The target, a bacterial DUF2148 domain-containing protein: MAHIDEEQALNDAVLNVAKRMVAAAVTAPKAKGINNIHTVIITGSDIMPIAAKMEEMSQKYDVPTFNRDAQNIKQCDALVLLGTTIQSLNLKKCGMCGFANCAEKNKHTAIPCVFNTGDLGIALGSAVSIAMDNRIDNRIMYTVGQAVKELDILPQSVSIVYAIPLKASNKNIFFDRG

The starting design, a 69-residue minibinder: SIDMLSKASMKTLFELRSKFDNGQPIAQETIDRGYALIKEGEKYAAEDEVIAAFVAGLKEILALVEANS

Folding the sequences together gives this model.
Amino acid sequence: MAHIDEEQALNDAVLNVAKRMVAAAVTAPKAKGINNIHTVIITGSDIMPIAAKMEEMSQKYDVPTFNRDAQNIKQCDALVLLGTTIQSLNLKKCGMCGFANCAEKNKHTAIPCVFNTGDLGIALGSAVSIAMDNRIDNRIMYTVGQAVKELDILPQSVSIVYAIPLKASNKNIFFDRG
Amino acid sequence: SIDMLSKASMKTLFELRSKFDNGQPIAQETIDRGYALIKEGEKYAAEDEVIAAFVAGLKEILALVEANS
């Protein structure tokens, strides 16, 4: 291929950066080196069912943020999904989650271990740092993560999900609030 | 239910897309399930935007799969 127009070049750059963001999330430090992080890249027209679900959720739950974010991701070239399973570290002495110990916390399996959410935050920050280093506009969106969960895109055990939509354009669409 | 149709459609769409994009063989059963989901989804597509989006996505990927077989 001897000619790559601007649109193709931007789309290729976004996809390449998305892959590097996954690498950054996978290699991010994790408590005890245990990996509970799951990642997926979604591109092109496969974003559209997710946006449609978010529009439905905006109306159903009366949360306008879901609709705002749905309109943003319709313009994006990629979504980087990051989520975590919930798996207590079972440290002998901790209690950071507010339970007396992990044995008590483990009776409430839906409540996350703080190391799981902490590891996810570090992975998200590592991934975003790659997008920023490459001049790719981005925003961490919990709303997309909620729609991802309702659509069973990730295994059900991956109970906390965020998305990082990506766009390369003249105007930063994520912060254009006229 | 419409929720179960959406979940089944997403699962099949992702399988078709992933295998197609990675050059992996796609079982006829998966292709047949894609067409069955389109047929069922079309009953609701006029009134459910999520189902409409899945029908469109499944049609697109199945057209690519057919053209490449």

The site on the target was mostly helical. One stretch supplied S45, D46, M48, P49, A52, K53 and E56, and another supplied E150 and L151, followed by D152 and I153 in a loop. A strand contributed I42. All structures and binding outcomes described here were computed, and none was measured.

The starting binder met this site with two helices. From helix 1, K7 and R17 formed salt bridges with the target's D152 and D46, respectively, while M10 lay against L151 and I153, and F14 against I42 and I153. From helix 3, V50 rested on the target's A52, K53 and E56, A53 on P49, and F54 on P49 and L151, while E60 hydrogen-bonded to S45. The binder's D48 and E49 sat near target residues of the same charge, E56 and E55. Each variant was compared with the template, meaning the best design up to that point.

In the A67E variant, predicted binding was about as strong as in the starting design, which remained the template. Neither alanine nor glutamate made lasting contact with the target from this spot near the end of helix 3, so the added charge probably had little to act on.

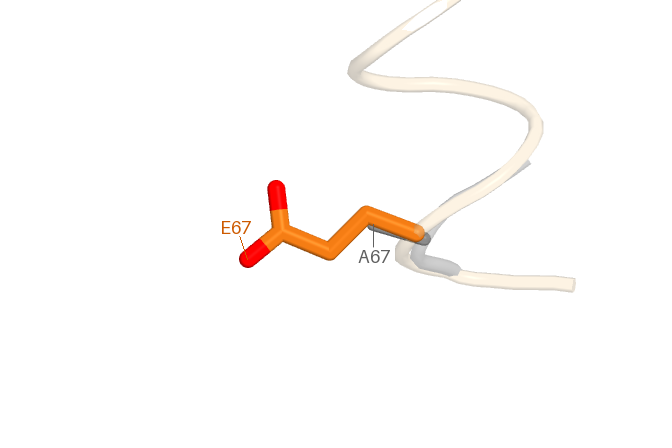
The A67E swap, with the old side chain in gray and the new one in orange; target residues, blue in close-ups, are too distant to be drawn here. In every panel, a dashed line is a polar contact in that particular model; the discussion ignores those that don't recur across predictions.

In the model, F14W appeared to leave the binder worse at binding the target. The phenylalanine on helix 1 had rested against the target's I42 and I153, a nonpolar pairing. The tryptophan variant could not be placed reliably, so it is only an inference that the double ring was too bulky. The template kept F14.

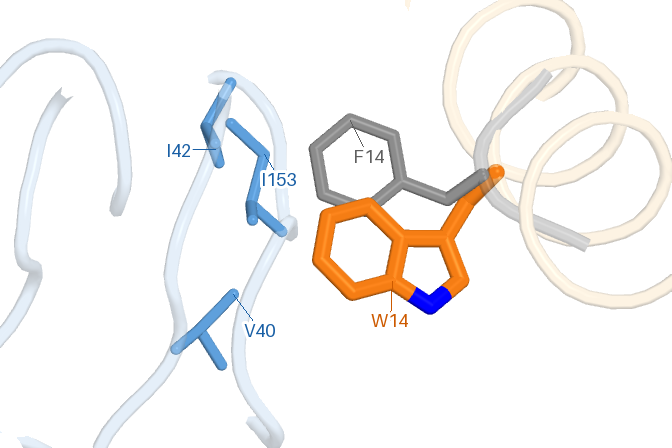
F14W beside the target's V40, I42 and I153.

F14Y was predicted to be unfavorable for binding and was set aside. Tyrosine adds just a hydroxyl to the ring, but burying that group against the target's isoleucines could cost it hydrogen bonds to water. There was no dependable structure against which to check this idea.

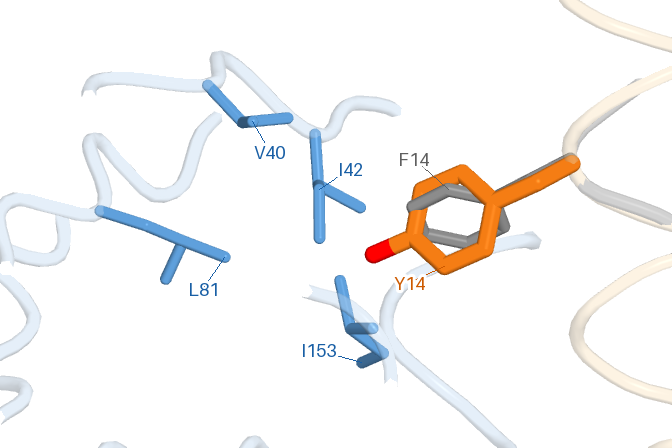
F14Y laid onto the template's pose, with the target's V40, I42, L81 and I153.

With K7R, the modelled association was weaker than in the template, so lysine stayed. On helix 1, K7 had lain against the target's D152 and paired with its charge. Arginine is also positive, which suggests that side-chain shape mattered too, but the variant's position on the target was too uncertain to show how.

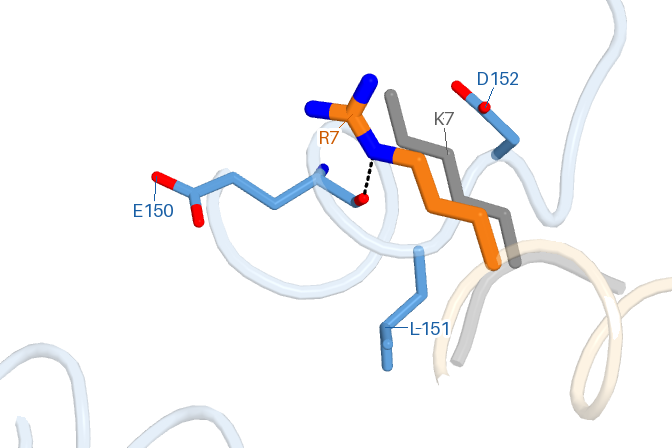
K7R with the target's E150, L151 and D152.

A53V appeared to make the design a poorer binder in the model and was not kept. The alanine on helix 3 had set its methyl group against the ring of the target's P49. Branched valine may have crowded that close approach, and it also favors helices less than alanine does. No trustworthy pose emerged to separate these possibilities.

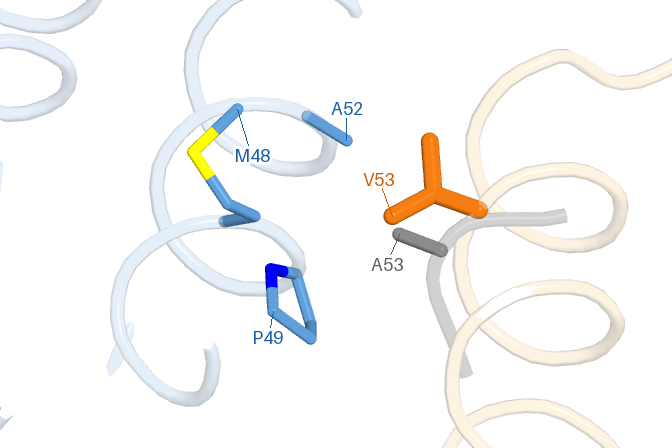
A53V near the target's M48, P49 and A52.

S6Q was strongly favorable for predicted binding, and this variant became the template. Serine on helix 1 had only grazed the target's L151, whereas glutamine hydrogen-bonded to the target's K53 and E56. Its amide can accept a hydrogen bond from lysine and donate one to glutamate. That dual character, on a side chain long enough to reach both, probably explains the gain.

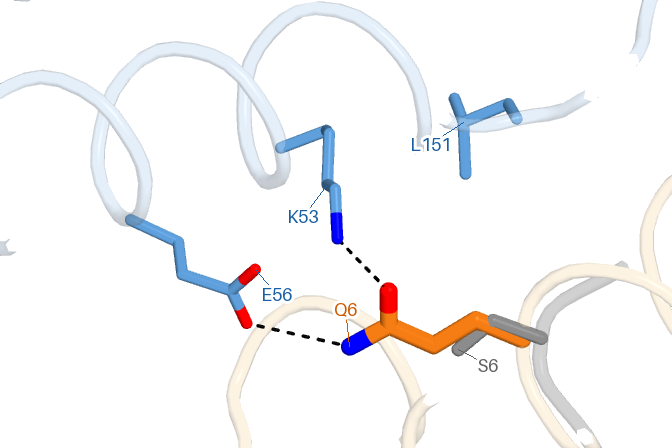
S6Q with the target's K53, E56 and L151.

In the E60H variant, the computed hold on the target was far weaker than in the template. Glutamate on helix 3 had hydrogen-bonded to the target's S45, although it lay near the negative D46. Histidine removed that pairing of like charges but hardly reached S45. The hydrogen bond was apparently worth more than any relief from repulsion, and E60 was retained.

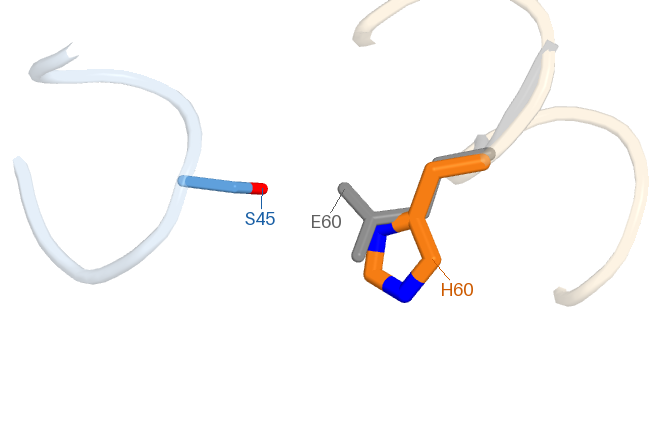
E60H beside the target's S45.

In the model, E49S appeared to improve binding, and it joined Q6 in the template. Both side chains, on helix 3, merely brushed the target's A52, so direct contacts did not explain the result. In the starting design E49 had been near the target's E55, and removing a negative charge from that neighborhood may have helped.

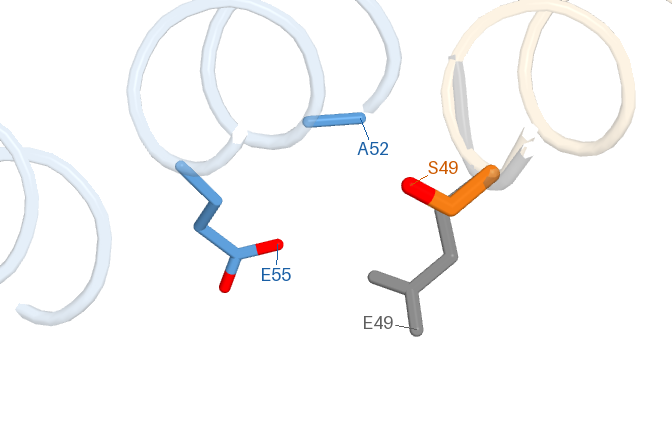
E49S with the target's A52 and E55.

Q6F was predicted to be highly unfavorable for binding, and glutamine stayed. A phenyl ring cannot replace the hydrogen bonds that Q6 made to the target's K53 and E56. Although the variant's placement was uncertain, the outcome fitted the idea that this position needed both reach, which serine lacked, and polarity, which phenylalanine lacked.

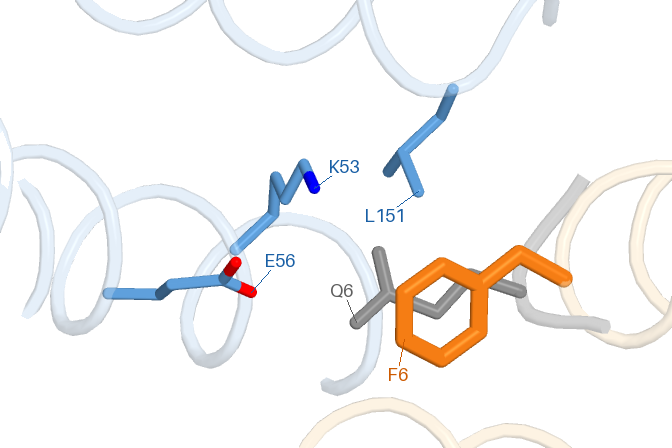
Q6F among the target's K53, E56 and L151.

With R17G, predicted binding fell far below that of the template, and the swap was dropped. Arginine on helix 1 had leaned on the target's D46 and formed a salt bridge with it, while glycine made no persistent contact. The binder's M10 now touched D46, but its Q6 lost the hydrogen bond to the target's E56, and its E60 lost the one to S45. Removing one side chain thus seemed to disturb contacts on both helices.

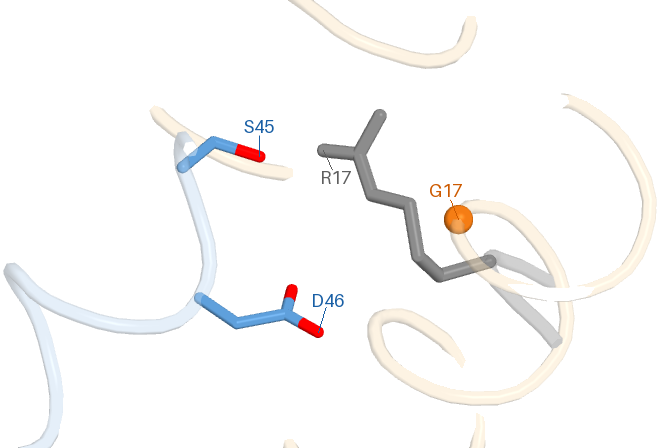
R17G beside the target's S45 and D46.

R17Y appeared to leave the modelled binder much worse at holding the target, so arginine remained. Tyrosine is large but has no positive charge to offer the target's D46. Bulk alone seemed insufficient here, though the model settled on no reliable arrangement for this variant.

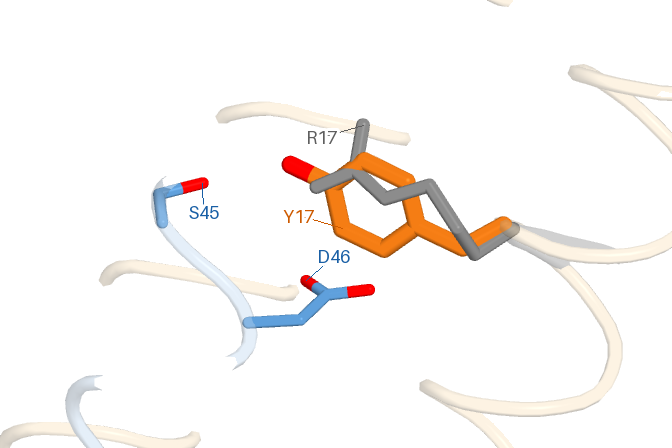
R17Y laid onto the template's pose, with the target's S45 and D46.

P25S was roughly neutral for predicted binding and was not carried forward. The position lay in a binder loop, where neither residue engaged the target consistently. Replacing proline can loosen a backbone, but any such effect made little difference here.

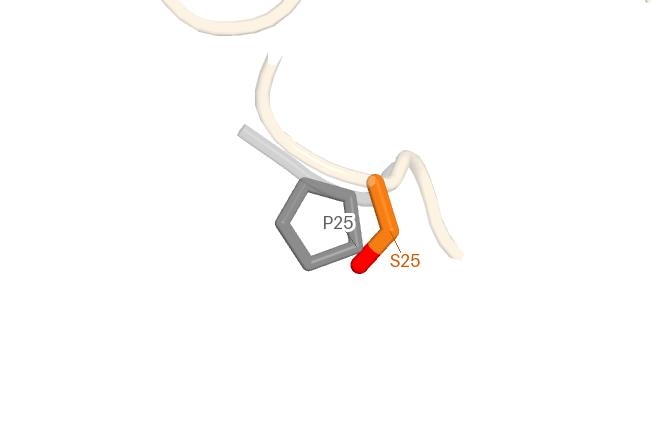
P25S, with no target residue near enough to be drawn.

In the K7Y variant, binding was computed to be far weaker than in the template, which kept its lysine. In this template K7 lay against the target's L151 and D152, whereas tyrosine met only D152. The binder's M10 gained contact with D152, and its F14 lost contact with the target's V40. Taken with K7R, this suggested a preference for a slender, flexible chain with a positive tip beside the acidic D152.

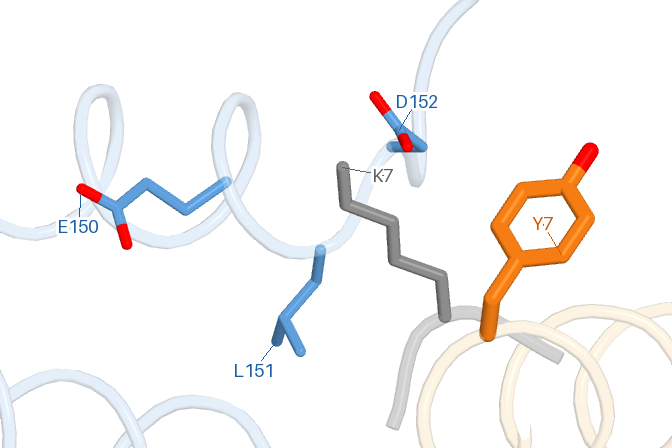
K7Y with the target's E150, L151 and D152.

In the model, R17N appeared to weaken binding, and it was not adopted. Asparagine still touched the target's D46 and hydrogen-bonded to both S45 and D46. However, the salt bridge was gone, as was the bond from the binder's E60 to S45. Neutral hydrogen bonds apparently did not make up for those losses.

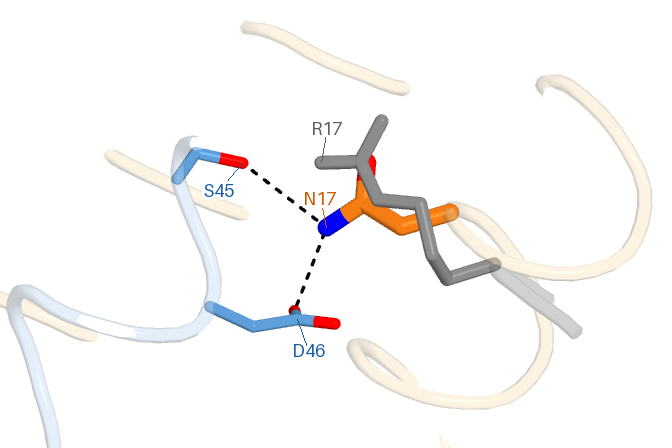
R17N next to the target's S45 and D46.

F54L was favorable for predicted binding and entered the template alongside Q6 and S49. Phenylalanine on helix 3 had touched the target's P49 and L151. Leucine kept only P49, and the binder's D3 now sat near the similarly charged E150 of the target. These contacts did not account for the gain, though a smaller nonpolar side chain may have let the helices settle more comfortably.

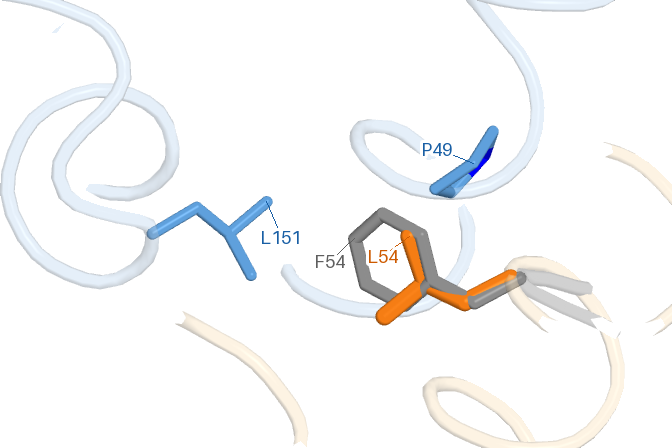
F54L with the target's P49 and L151.

With L16I, modelled binding was about as strong as in the template, which stayed unchanged. Neither isomer held a contact with the target from this helix 1 position. Elsewhere, the binder's D3 lay near the target's E56 instead of E150, trading one acidic neighbor for another, and its F14 touched D46, with no evident net benefit.

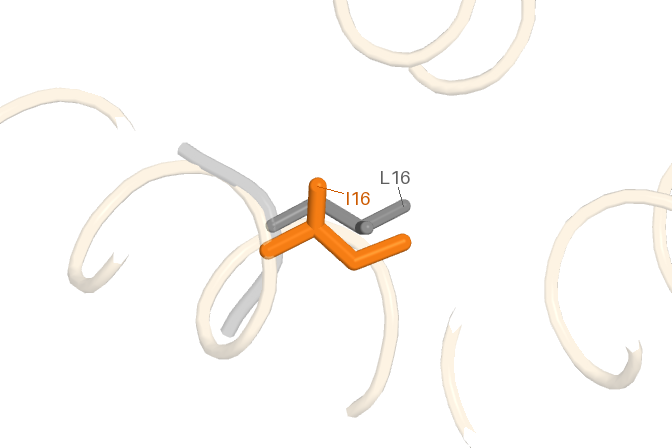
L16I, with no target residue within drawing distance.

L13F appeared to make the binder much poorer in the model, so leucine was kept. Both residues rested on the target's D46 from helix 1. With phenylalanine, the binder's K7 lost contact with the target's L151, and its D3 was no longer near E150. The rigid ring may have displaced the helix, but these modest changes did not fully explain so large a drop.

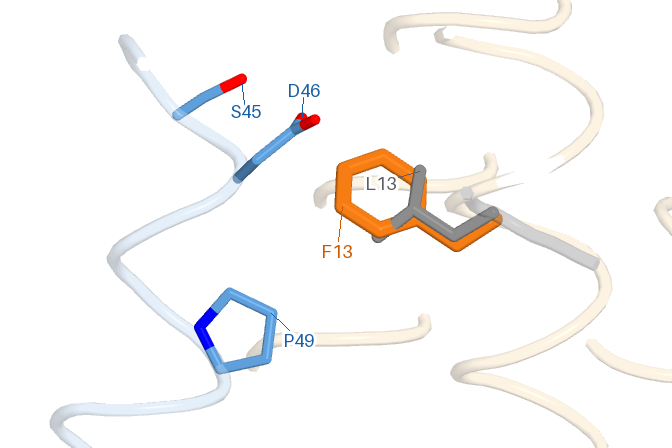
L13F near the target's S45, D46 and P49.

R17K was predicted to be unfavorable for binding and was left out. In this template, arginine hydrogen-bonded to the target's S45 as well as forming the salt bridge with D46. Lysine still lay against D46 but made neither interaction, bonding instead to the backbone of the target's T43. The binder's K7 also lost its contact with L151, and its D3 left the vicinity of E150. Positive charge alone seemed insufficient, perhaps because arginine's broad guanidinium group can engage neighboring partners at once.

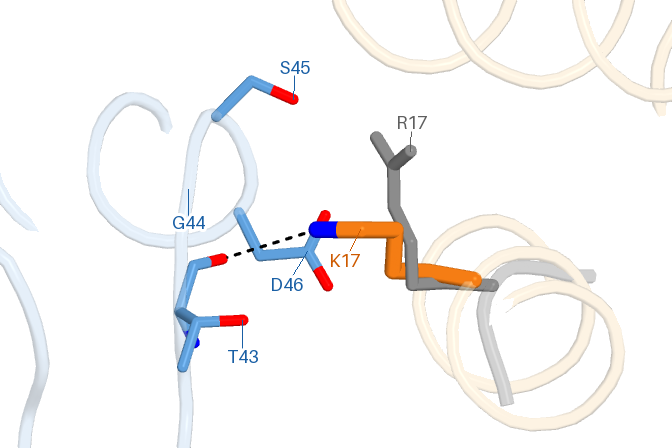
R17K with the target's T43, G44, S45 and D46.

The best design overall was S6Q/E49S/F54L, with a confidently modelled interface and far better predicted binding than the start: SIDMLQKASMKTLFELRSKFDNGQPIAQETIDRGYALIKEGEKYAAEDSVIAALVAGLKEILALVEANS

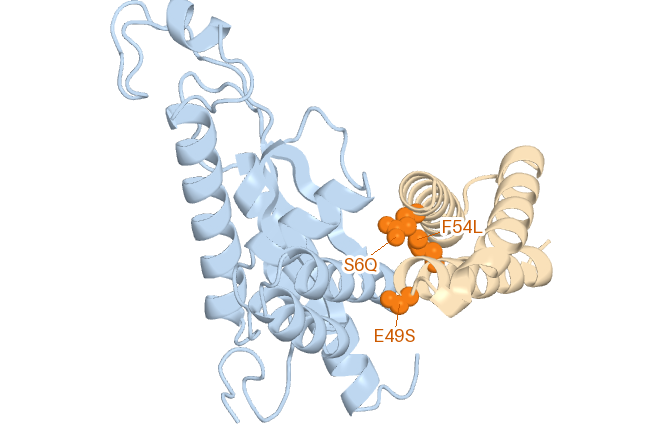
The whole final complex, with the target in pale blue, the binder in pale orange and the side chains of S6Q/E49S/F54L as orange spheres.

For this target, the predictions favored a binder with well-matched polar side chains around compact nonpolar ones. On helix 1, that meant glutamine at position 6 to reach the target's K53 and E56, lysine at 7 against L151 and D152, and arginine at 17 to engage S45 and D46. On helix 3, it meant glutamate at 60 to bond with S45. The preferred nonpolar residues were leucine at 13 against the target's D46, and alanine at 53 and leucine at 54 over P49. The binder's M10 and V50 also contributed packing but were never varied. Phenylalanine was preferred to tryptophan or tyrosine at 14, although it was not among the final design's contacts.

The predictions argued against enlarging binder positions 13, 14 or 53, against putting aromatic rings in place of the polar contacts, and against treating lysine and arginine as interchangeable. They favored neutral serine over glutamate at 49, near the target's acidic E55, and offered no clear reward for the swaps at 16, 25 and 67, away from the interface.